# A nanobody on the helical face of a winged helix domain

The surface this nanobody covers is helical and rich in glutamate, with a small nonpolar patch beside the acidic side chains. It belongs to a LACTB2 winged helix domain-containing protein from Chloroflexota, and the sequence shown may be just one domain of that protein.

Target: MVAGHGEIYTATEKADAAIEYTIERLESILEGIREALDDGKARTAGEVLKIVADAQGVQIQALPQYVLYNTTVQSALSTLYQRGEIYPLFQDNSLAWSRSQ

Starting nanobody: EVQLVESGGGLVQPGGSLRLSCAASGRTFLIIIMGWYRQAPGKGRELVAGIKRFTGGTGYADSVKGRFTISRDNAKNTLYLQMNSLRPEDTAVYYCAFLRKRYSLGGPGDYYYWGQGTLVTVSS

In silico complex, binder last:
Amino acid sequence: MVAGHGEIYTATEKADAAIEYTIERLESILEGIREALDDGKARTAGEVLKIVADAQGVQIQALPQYVLYNTTVQSALSTLYQRGEIYPLFQDNSLAWSRSQ
Amino acid sequence: EVQLVESGGGLVQPGGSLRLSCAASGRTFLIIIMGWYRQAPGKGRELVAGIKRFTGGTGYADSVKGRFTISRDNAKNTLYLQMNSLRPEDTAVYYCAFLRKRYSLGGPGDYYYWGQGTLVTVSS
Repeated sequence: MVAGHGEIYTATEKADAAIEYTIERLESILEGIREALDDGKARTAGEVLKIVADAQGVQIQALPQYVLYNTTVQSALSTLYQRGEIYPLFQDNSLAWSRSQ
Repeated sequence: EVQLVESGGGLVQPGGSLRLSCAASGRTFLIIIMGWYRQAPGKGRELVAGIKRFTGGTGYADSVKGRFTISRDNAKNTLYLQMNSLRPEDTAVYYCAFLRKRYSLGGPGDYYYWGQGTLVTVSS
């Protein structure tokens, strides 16, 4: 792909902005999970996914879109677990997440 | 950054209704709470109503419970305040405010974005 001089500067600026956008979006998903679990109710990853997606105005209408979004939510849940912010609860072969043990 | 523009203020008789809007532009990813504050002449700014970004949980000042309703439209990035059964005591400049959470990795503390305010006057 060949770009003109102005397009090269624009592509560099877009790459920096895309990195910043991605970081902020991931931080937002972490905050959404924290809020979704802050009312004392344990929730499954699917329930958390719905809360976060709805709040961000995201409409999932295809399986590949769901897989990517779910992978991101699961990674964010794992991050919060590794940081000691949330804990797994197991019941009837189901996993839910909670802010309290 | 986030820019907030309020509208819908004006003069209304006691018992009347107004609907305030707050249009937000810019990157709102880290906004966690959205709210309405008001400041009457000679008084401090006070919280009127708030709504949590993700769950939609709401809270109201006692003086407006049952009369005011906060809501949001996530697709339009707009916050609303429906004000019913207005009283002269509700006369104030109303401000939209969005609370931004700092990044998990640190930096400055949480901070608010504020709109310019819209005047609501309740008088005969």

Numbering runs sequentially along each chain and follows no antibody scheme. All structures and binding effects here come from computation, and none from experiment.

At the start, the binder's CDR1 lies along the target from Tyr21 to Glu31. CDR2 covers target Glu31, Gly32 and Glu35 and reaches Val52 and Ala55, while CDR3 meets target Glu24, Glu27 and Glu31. Every change is made in the binder, and each mutant is compared with the parent, the best design up to that point.

## CDR3 and CDR1 along the glutamates

K101R/S104G is predicted to be advantageous. Binder Lys101 only rests against target Glu31, whereas arginine adds a salt bridge, plausibly because its broad guanidinium group reaches the carboxylate more easily. Gly104 gives up the hydrogen bonds that serine makes to target Glu27. The new bridge may outweigh that loss, though the two effects cannot be separated. This mutant becomes the parent.

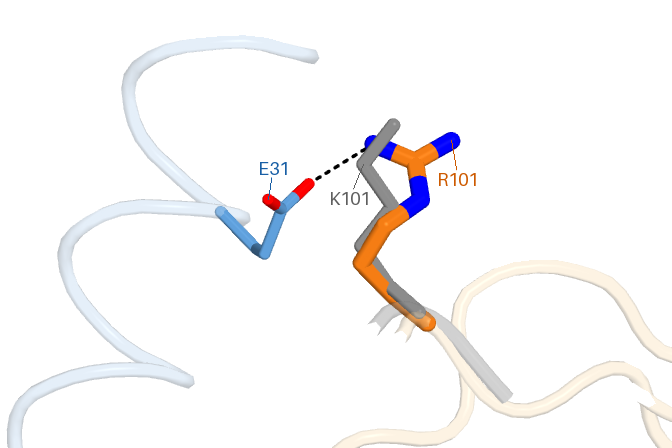
K101R beside target Glu31, with the old side chain gray, the new one orange and target residues blue. Each close-up shows one of several predicted models, with close polar atoms joined by dashes; some don't hold up in repeat predictions, and the text doesn't count them.

F29V/Y103R/P108V is predicted to be advantageous as well, and all three changes are kept. Binder Val29 covers less than phenylalanine, which spans target Tyr21, Glu24 and Arg25, but it retains the Glu24 contact and the backbone hydrogen bond to Ser28. Binder Tyr103 lies against target Ile23, Glu24 and Glu27; arginine shifts to form a salt bridge with Glu31, despite the nearby positive charge of target Arg34. Position 108 stays off the target, and binder Asn74 loses its hydrogen bonds to the target backbone. The added charge pairing is a plausible, unproven source of the gain.

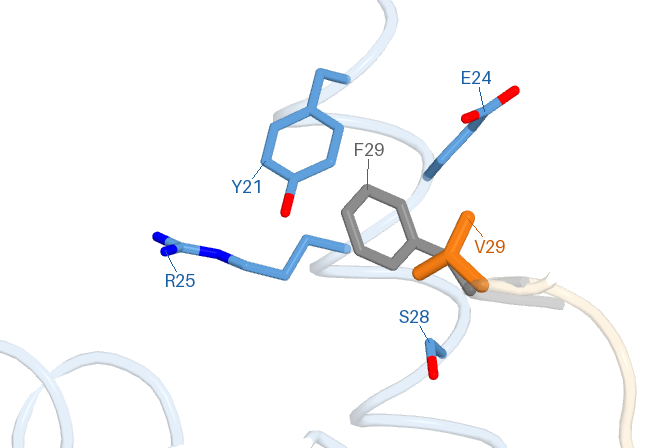
F29V with target Tyr21, Glu24, Arg25 and Ser28.

## CDR2 and the patch around Ala55

For I32T/F54Y, the prediction is severely damaging. Binder Thr32 still touches target Glu31, as isoleucine does. Binder Tyr54 keeps most of phenylalanine's contacts, including target Gly32, Val52 and Ala55, but loses Glu31 and hydrogen-bonds to the backbone of Ser28. Meanwhile, binder Val29 loses its own bond to Ser28. Both changes bring hydroxyl groups into nonpolar side chains, and burying either could be costly.

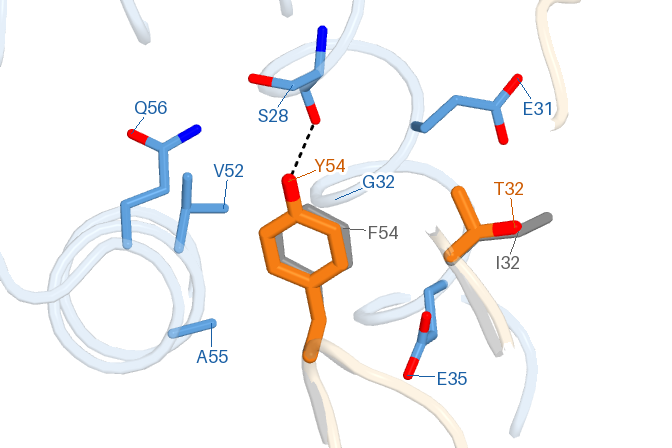
F54Y and I32T with target Ser28, Glu31, Gly32, Glu35, Val52 and Ala55.

R53N alone is predicted to be severely damaging. Binder Arg53 only grazes target Ser28, Glu35, Ala55 and Gln56, yet with asparagine the complex cannot be modelled reliably. Such light contacts do not explain the loss. Arginine may supply useful positive charge near an acidic surface, or it may support the shape of CDR2.

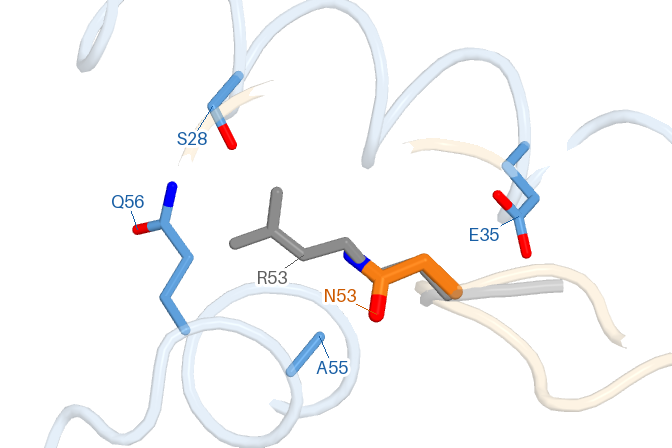
R53N near target Ser28, Glu35, Ala55 and Gln56.

R53Y/R101E is also predicted to be very damaging, and no dependable binding arrangement emerges. Tyrosine offers bulk in place of binder Arg53 but no charge. Binder Arg101, only lightly touching target Glu31 in this parent, becomes an acid that would be expected to repel it. Either change could be responsible.

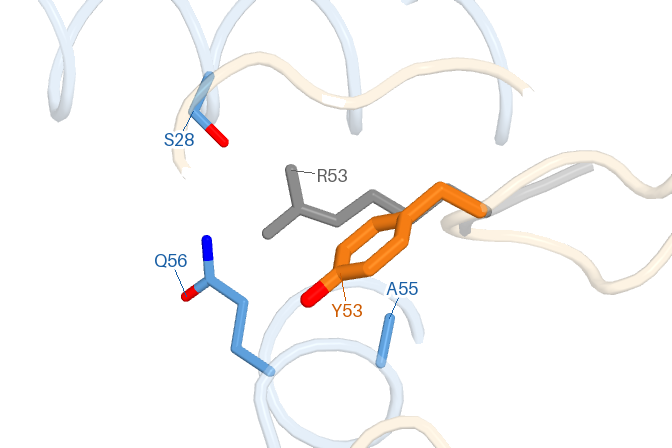
R53Y near target Ser28, Ala55 and Gln56.

## CDR1 from Glu24 to Glu31

V29D/I33A is predicted to be tolerated, leaving the design about level with the parent, which is retained. Binder Asp29 keeps valine's contact with target Glu24 and its backbone hydrogen bond to Ser28, although two negative charges now sit close together. Position 33 has no lasting contact with either side chain. The main chain may matter most at position 29, or the returning hydrogen bonds from binder Asn74 to the backbone of target Asp54 and Ala55 may offset the repulsion.

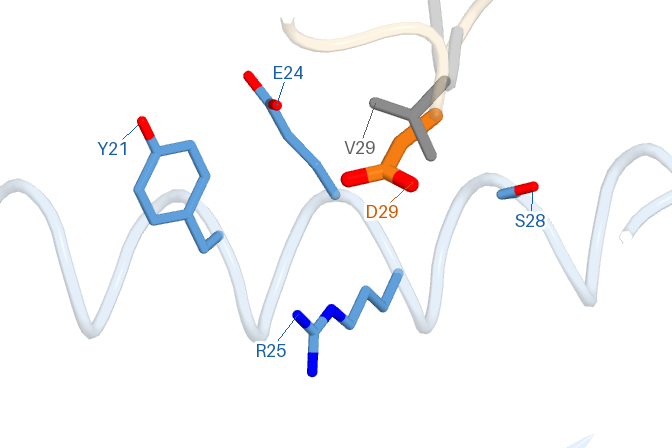
V29D with target Tyr21, Glu24, Arg25 and Ser28.

The single change I32V is predicted to be advantageous, and it passes into the parent. Valine is one methylene group smaller and just as nonpolar in character, and it leans on target Glu31 as isoleucine does. The only contact difference is that binder Phe54 stops touching target Val52, which does not explain the gain. Perhaps the smaller side chain lets the loops settle more comfortably.

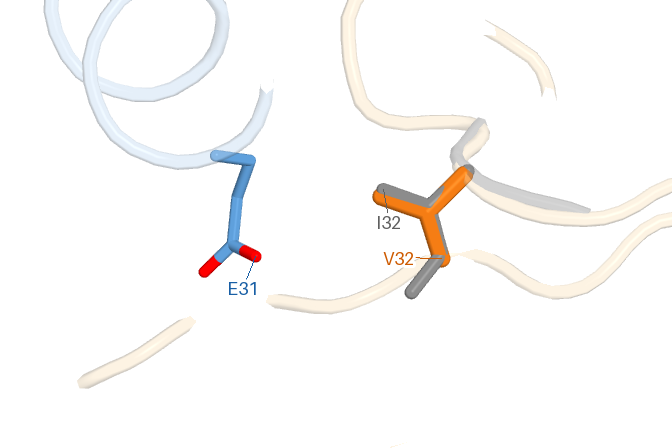
I32V beside target Glu31.

## The three loops across the site

R27A/F54V/R103G is predicted to be severely damaging, leaving the binder without a credible position on the target. It removes the salt bridges from binder Arg27 to target Glu24 and from binder Arg103 to target Glu31. It also replaces the ring of Phe54, which spreads over target Glu31, Gly32, Glu35 and Ala55, with a much shorter side chain. With all three loops altered, blame cannot be divided.

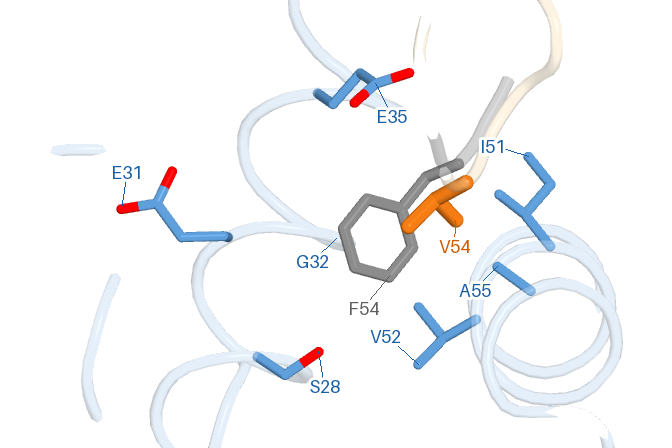
F54V, with the mutant laid onto the parent's pose, near target Glu31, Gly32, Glu35 and Ala55.

With L30N/R101L/R103W, the predicted effect is again very damaging, and the binder docks differently. Binder residue 30 leaves target Glu24 and, as asparagine, hydrogen-bonds to Ser28 and Glu31. Both replaced arginines had faced Glu31. Now binder Leu101 lies against target Tyr21 and Arg25, and binder Trp103 against target Ile29, Val52, Gln56, Thr72 and Val73. These new hydrophobic contacts apparently fail to compensate for the original charge-matched arrangement.

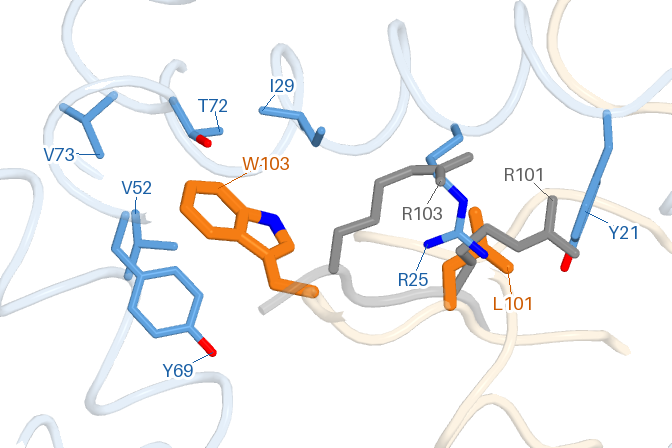
R103W and R101L, with the old binder laid onto the new pose, among target Tyr21, Arg25, Ile29, Val52, Thr72 and Val73.

L30I/K52R/R102K, though chemically conservative, is predicted to be damaging. Binder Ile30 keeps leucine's contact with target Glu24. Binder Arg52 forms salt bridges with target Glu35 and Asp38, where lysine merely rests against Glu35. However, Lys102 fails to hold the bridges that binder Arg102 makes to target Glu24 and Glu27. That loss is a likely cause, suggesting that the shape and placement of a charged group matter along with its sign.

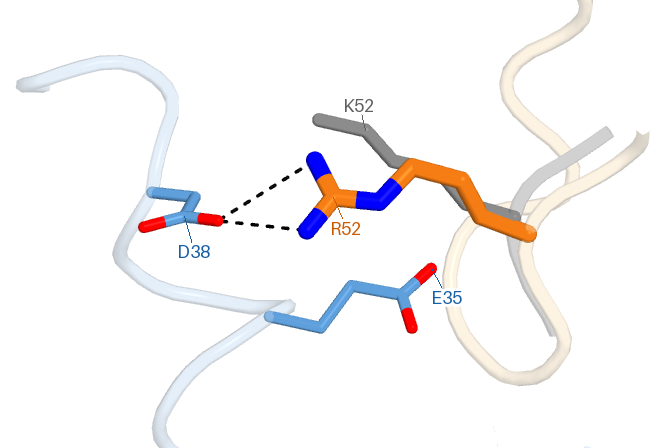
K52R with target Glu35 and Asp38.

V32I/R53L/T55S is predicted to be severely damaging, and the modelled binder finds no reliable seat. In the parent, Thr55 touches target Glu35 and hydrogen-bonds to it through both side chain and backbone; serine keeps the hydroxyl but lacks the methyl group. Ile32 reverses a favorable change beside target Glu31, although earlier designs dock with it. Losing binder Arg53 is the leading suspect, since R53N alone has a similar effect.

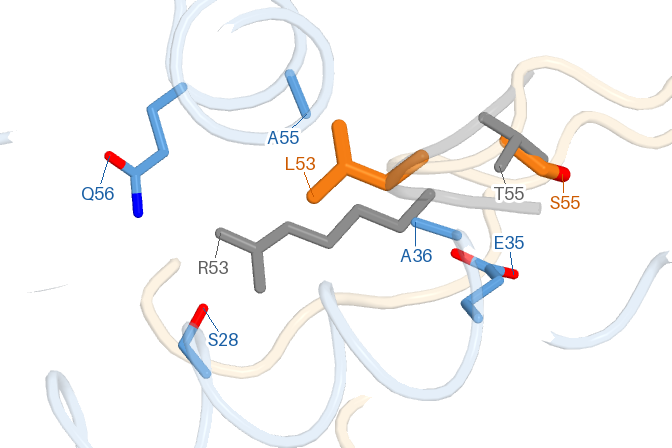
T55S and R53L near target Ser28, Glu35, Ala55 and Gln56.

L30F/R103Q is likewise predicted to be very damaging, with no trustworthy model of the complex. Phenylalanine puts a larger, rigid side chain where binder Leu30 meets target Glu24. Glutamine can donate hydrogen bonds but cannot replace the salt bridge from binder Arg103 to target Glu31. Crowding and lost charge may both contribute.

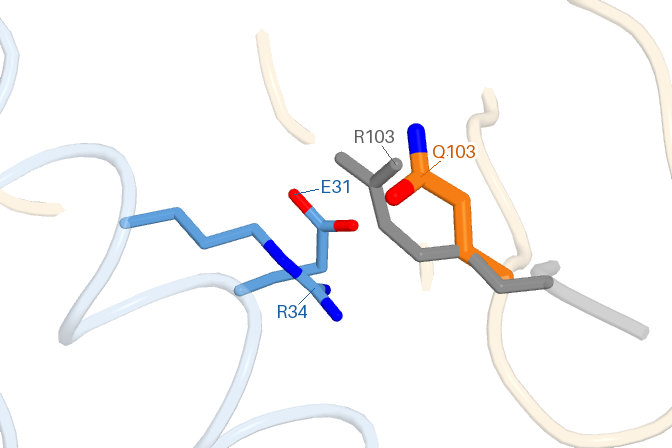
R103Q near target Glu31 and Arg34.

## Around Tyr21, Glu24 and Ser28

V29M/R103Q is predicted to be damaging, though less severely. Binder Met29 keeps valine's contacts with target Glu24, Arg25 and Ser28 and extends to Tyr21. Binder Gln103 only brushes target Glu31 and Arg34, so the salt bridge is gone, and any relief of repulsion from Arg34 seems insufficient. Because this mutant still docks with Gln103, Phe30 probably contributes to the previous mutant's larger loss.

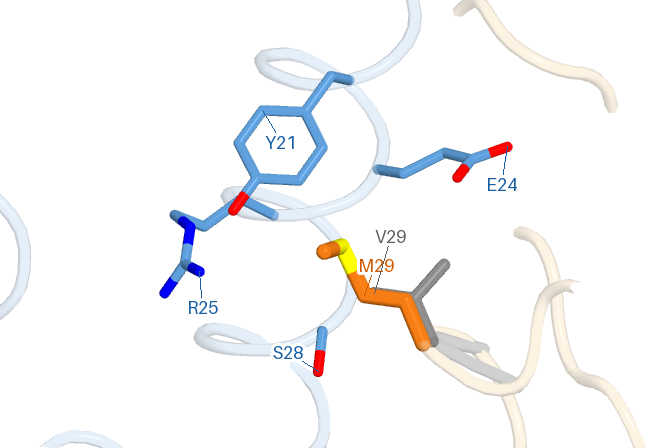
V29M with target Tyr21, Glu24, Arg25 and Ser28.

The prediction for R27Q/F54I is severely damaging, and the binder's placement becomes uncertain. Glutamine removes the charge that pairs binder Arg27 with target Glu24. Isoleucine keeps binder position 54 hydrophobic, but a branched side chain may cover target Gly32 less well than a flat ring, since glycine leaves the helix backbone exposed. The pair does not show which loss matters more.

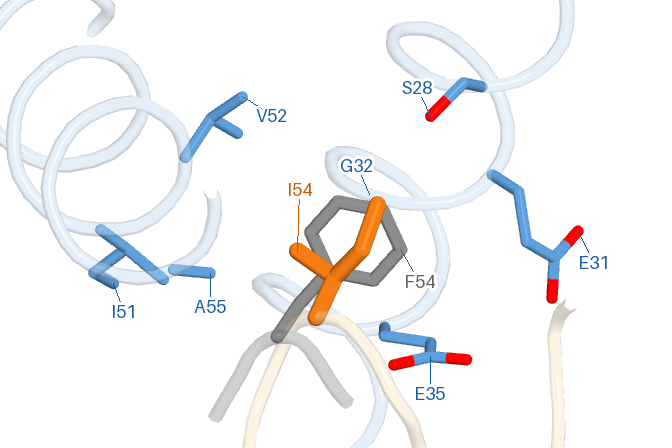
F54I near target Glu31, Gly32, Glu35 and Ala55.

R27Y by itself is predicted to be severely damaging. The salt bridge to target Glu24 disappears, and tyrosine makes no lasting contact in its place. Neighboring residues shift too: binder Val29 loses target Glu24 and its hydrogen bond to Ser28, while binder Leu30 moves from Glu24 to Ser28 and Glu31. A regained bridge from binder Arg101 to Glu31 does not rescue the mutant. Arg27 therefore appears to hold CDR1 in register.

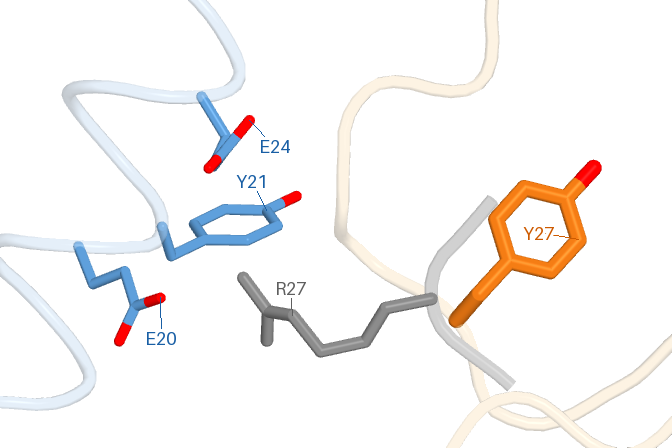
R27Y near target Glu20, Tyr21 and Glu24.

V29L/V32I is predicted to be damaging despite adding contacts. Binder Leu29 keeps valine's interactions and reaches target Tyr21, while Ile32 remains against target Glu31. Binder Phe54 regains target Val52 and Arg101 bridges to Glu31, but Arg102 loses its bridge to Glu24. Undoing I32V may account for the decline, so leucine itself need not be at fault.

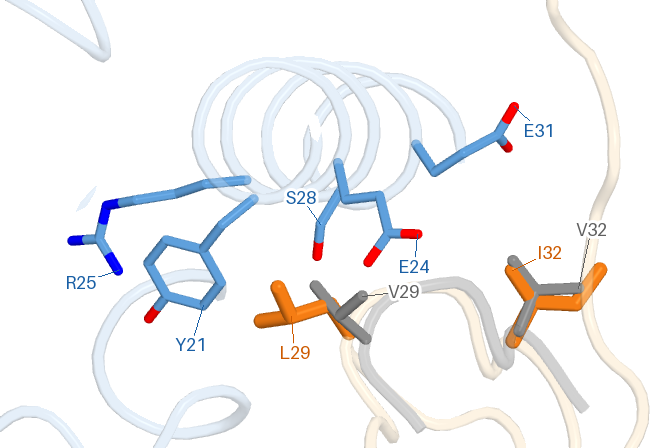
V29L and V32I with target Tyr21, Glu24, Arg25, Ser28 and Glu31.

L30G is predicted to be severely damaging on its own. Removing the side chain ends this residue's contact with target Glu24, and binder Phe54 loses target Glu31 while picking up Val52. The effect is large for so modest a contact, suggesting that leucine also braces CDR1, which glycine would leave more flexible.

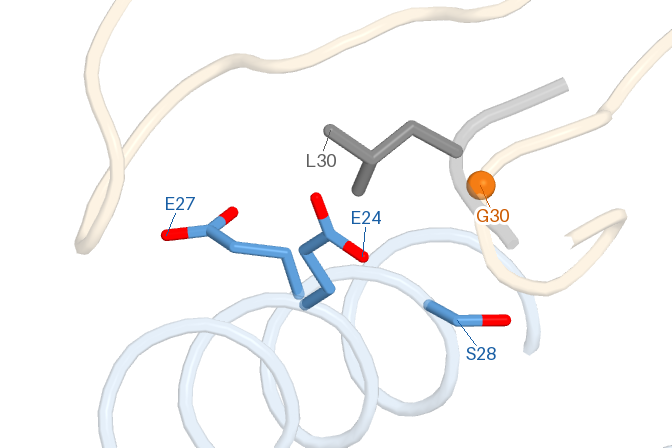
L30G near target Glu24, Glu27 and Ser28.

## The interface as a whole

The best design overall carries F29V/I32V/K101R/Y103R/S104G/P108V. It is predicted to be a large improvement on the start, although confidence in its modelled interface is moderate.

Final nanobody: EVQLVESGGGLVQPGGSLRLSCAASGRTVLIVIMGWYRQAPGKGRELVAGIKRFTGGTGYADSVKGRFTISRDNAKNTLYLQMNSLRPEDTAVYYCAFLRRRRGLGGVGDYYYWGQGTLVTVSS

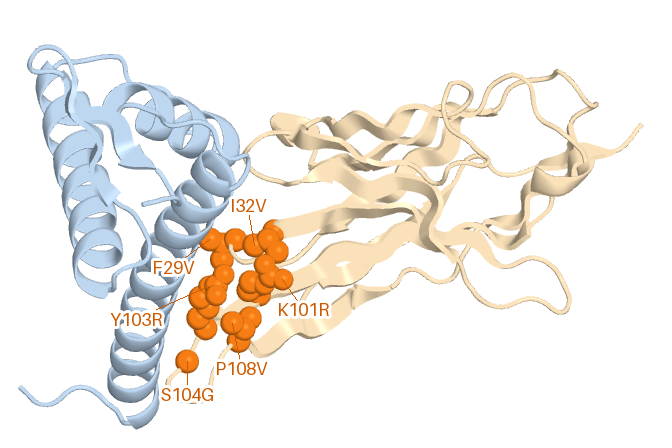
The final complex, with the target pale blue, the binder pale orange and side chains that differ from the start as orange spheres.

The predictions favor arginines placed against the target's glutamates: binder Arg27 at Glu24, Arg102 at Glu24 and Glu27, and Arg101 and Arg103 at Glu31. They also favor keeping binder Arg53, despite its light contacts. The clearest evidence is for positions 27 and 53, which are each changed alone.

Between these charges, the preferred binder side chains are nonpolar and modest in size, with leucine at 30 and valine at 32. Position 29 appears more permissive and contributes a backbone hydrogen bond to target Ser28. In CDR2, the best models keep Phe54 over target Gly32 and Ala55, with Lys52 and Thr55 against target Glu35, although these residues are only ever changed alongside others.

The predictions argue against neutralizing or reversing the interface arginines, stripping away Leu30, or assuming that a larger hydrophobic side chain helps simply because it touches more of the target.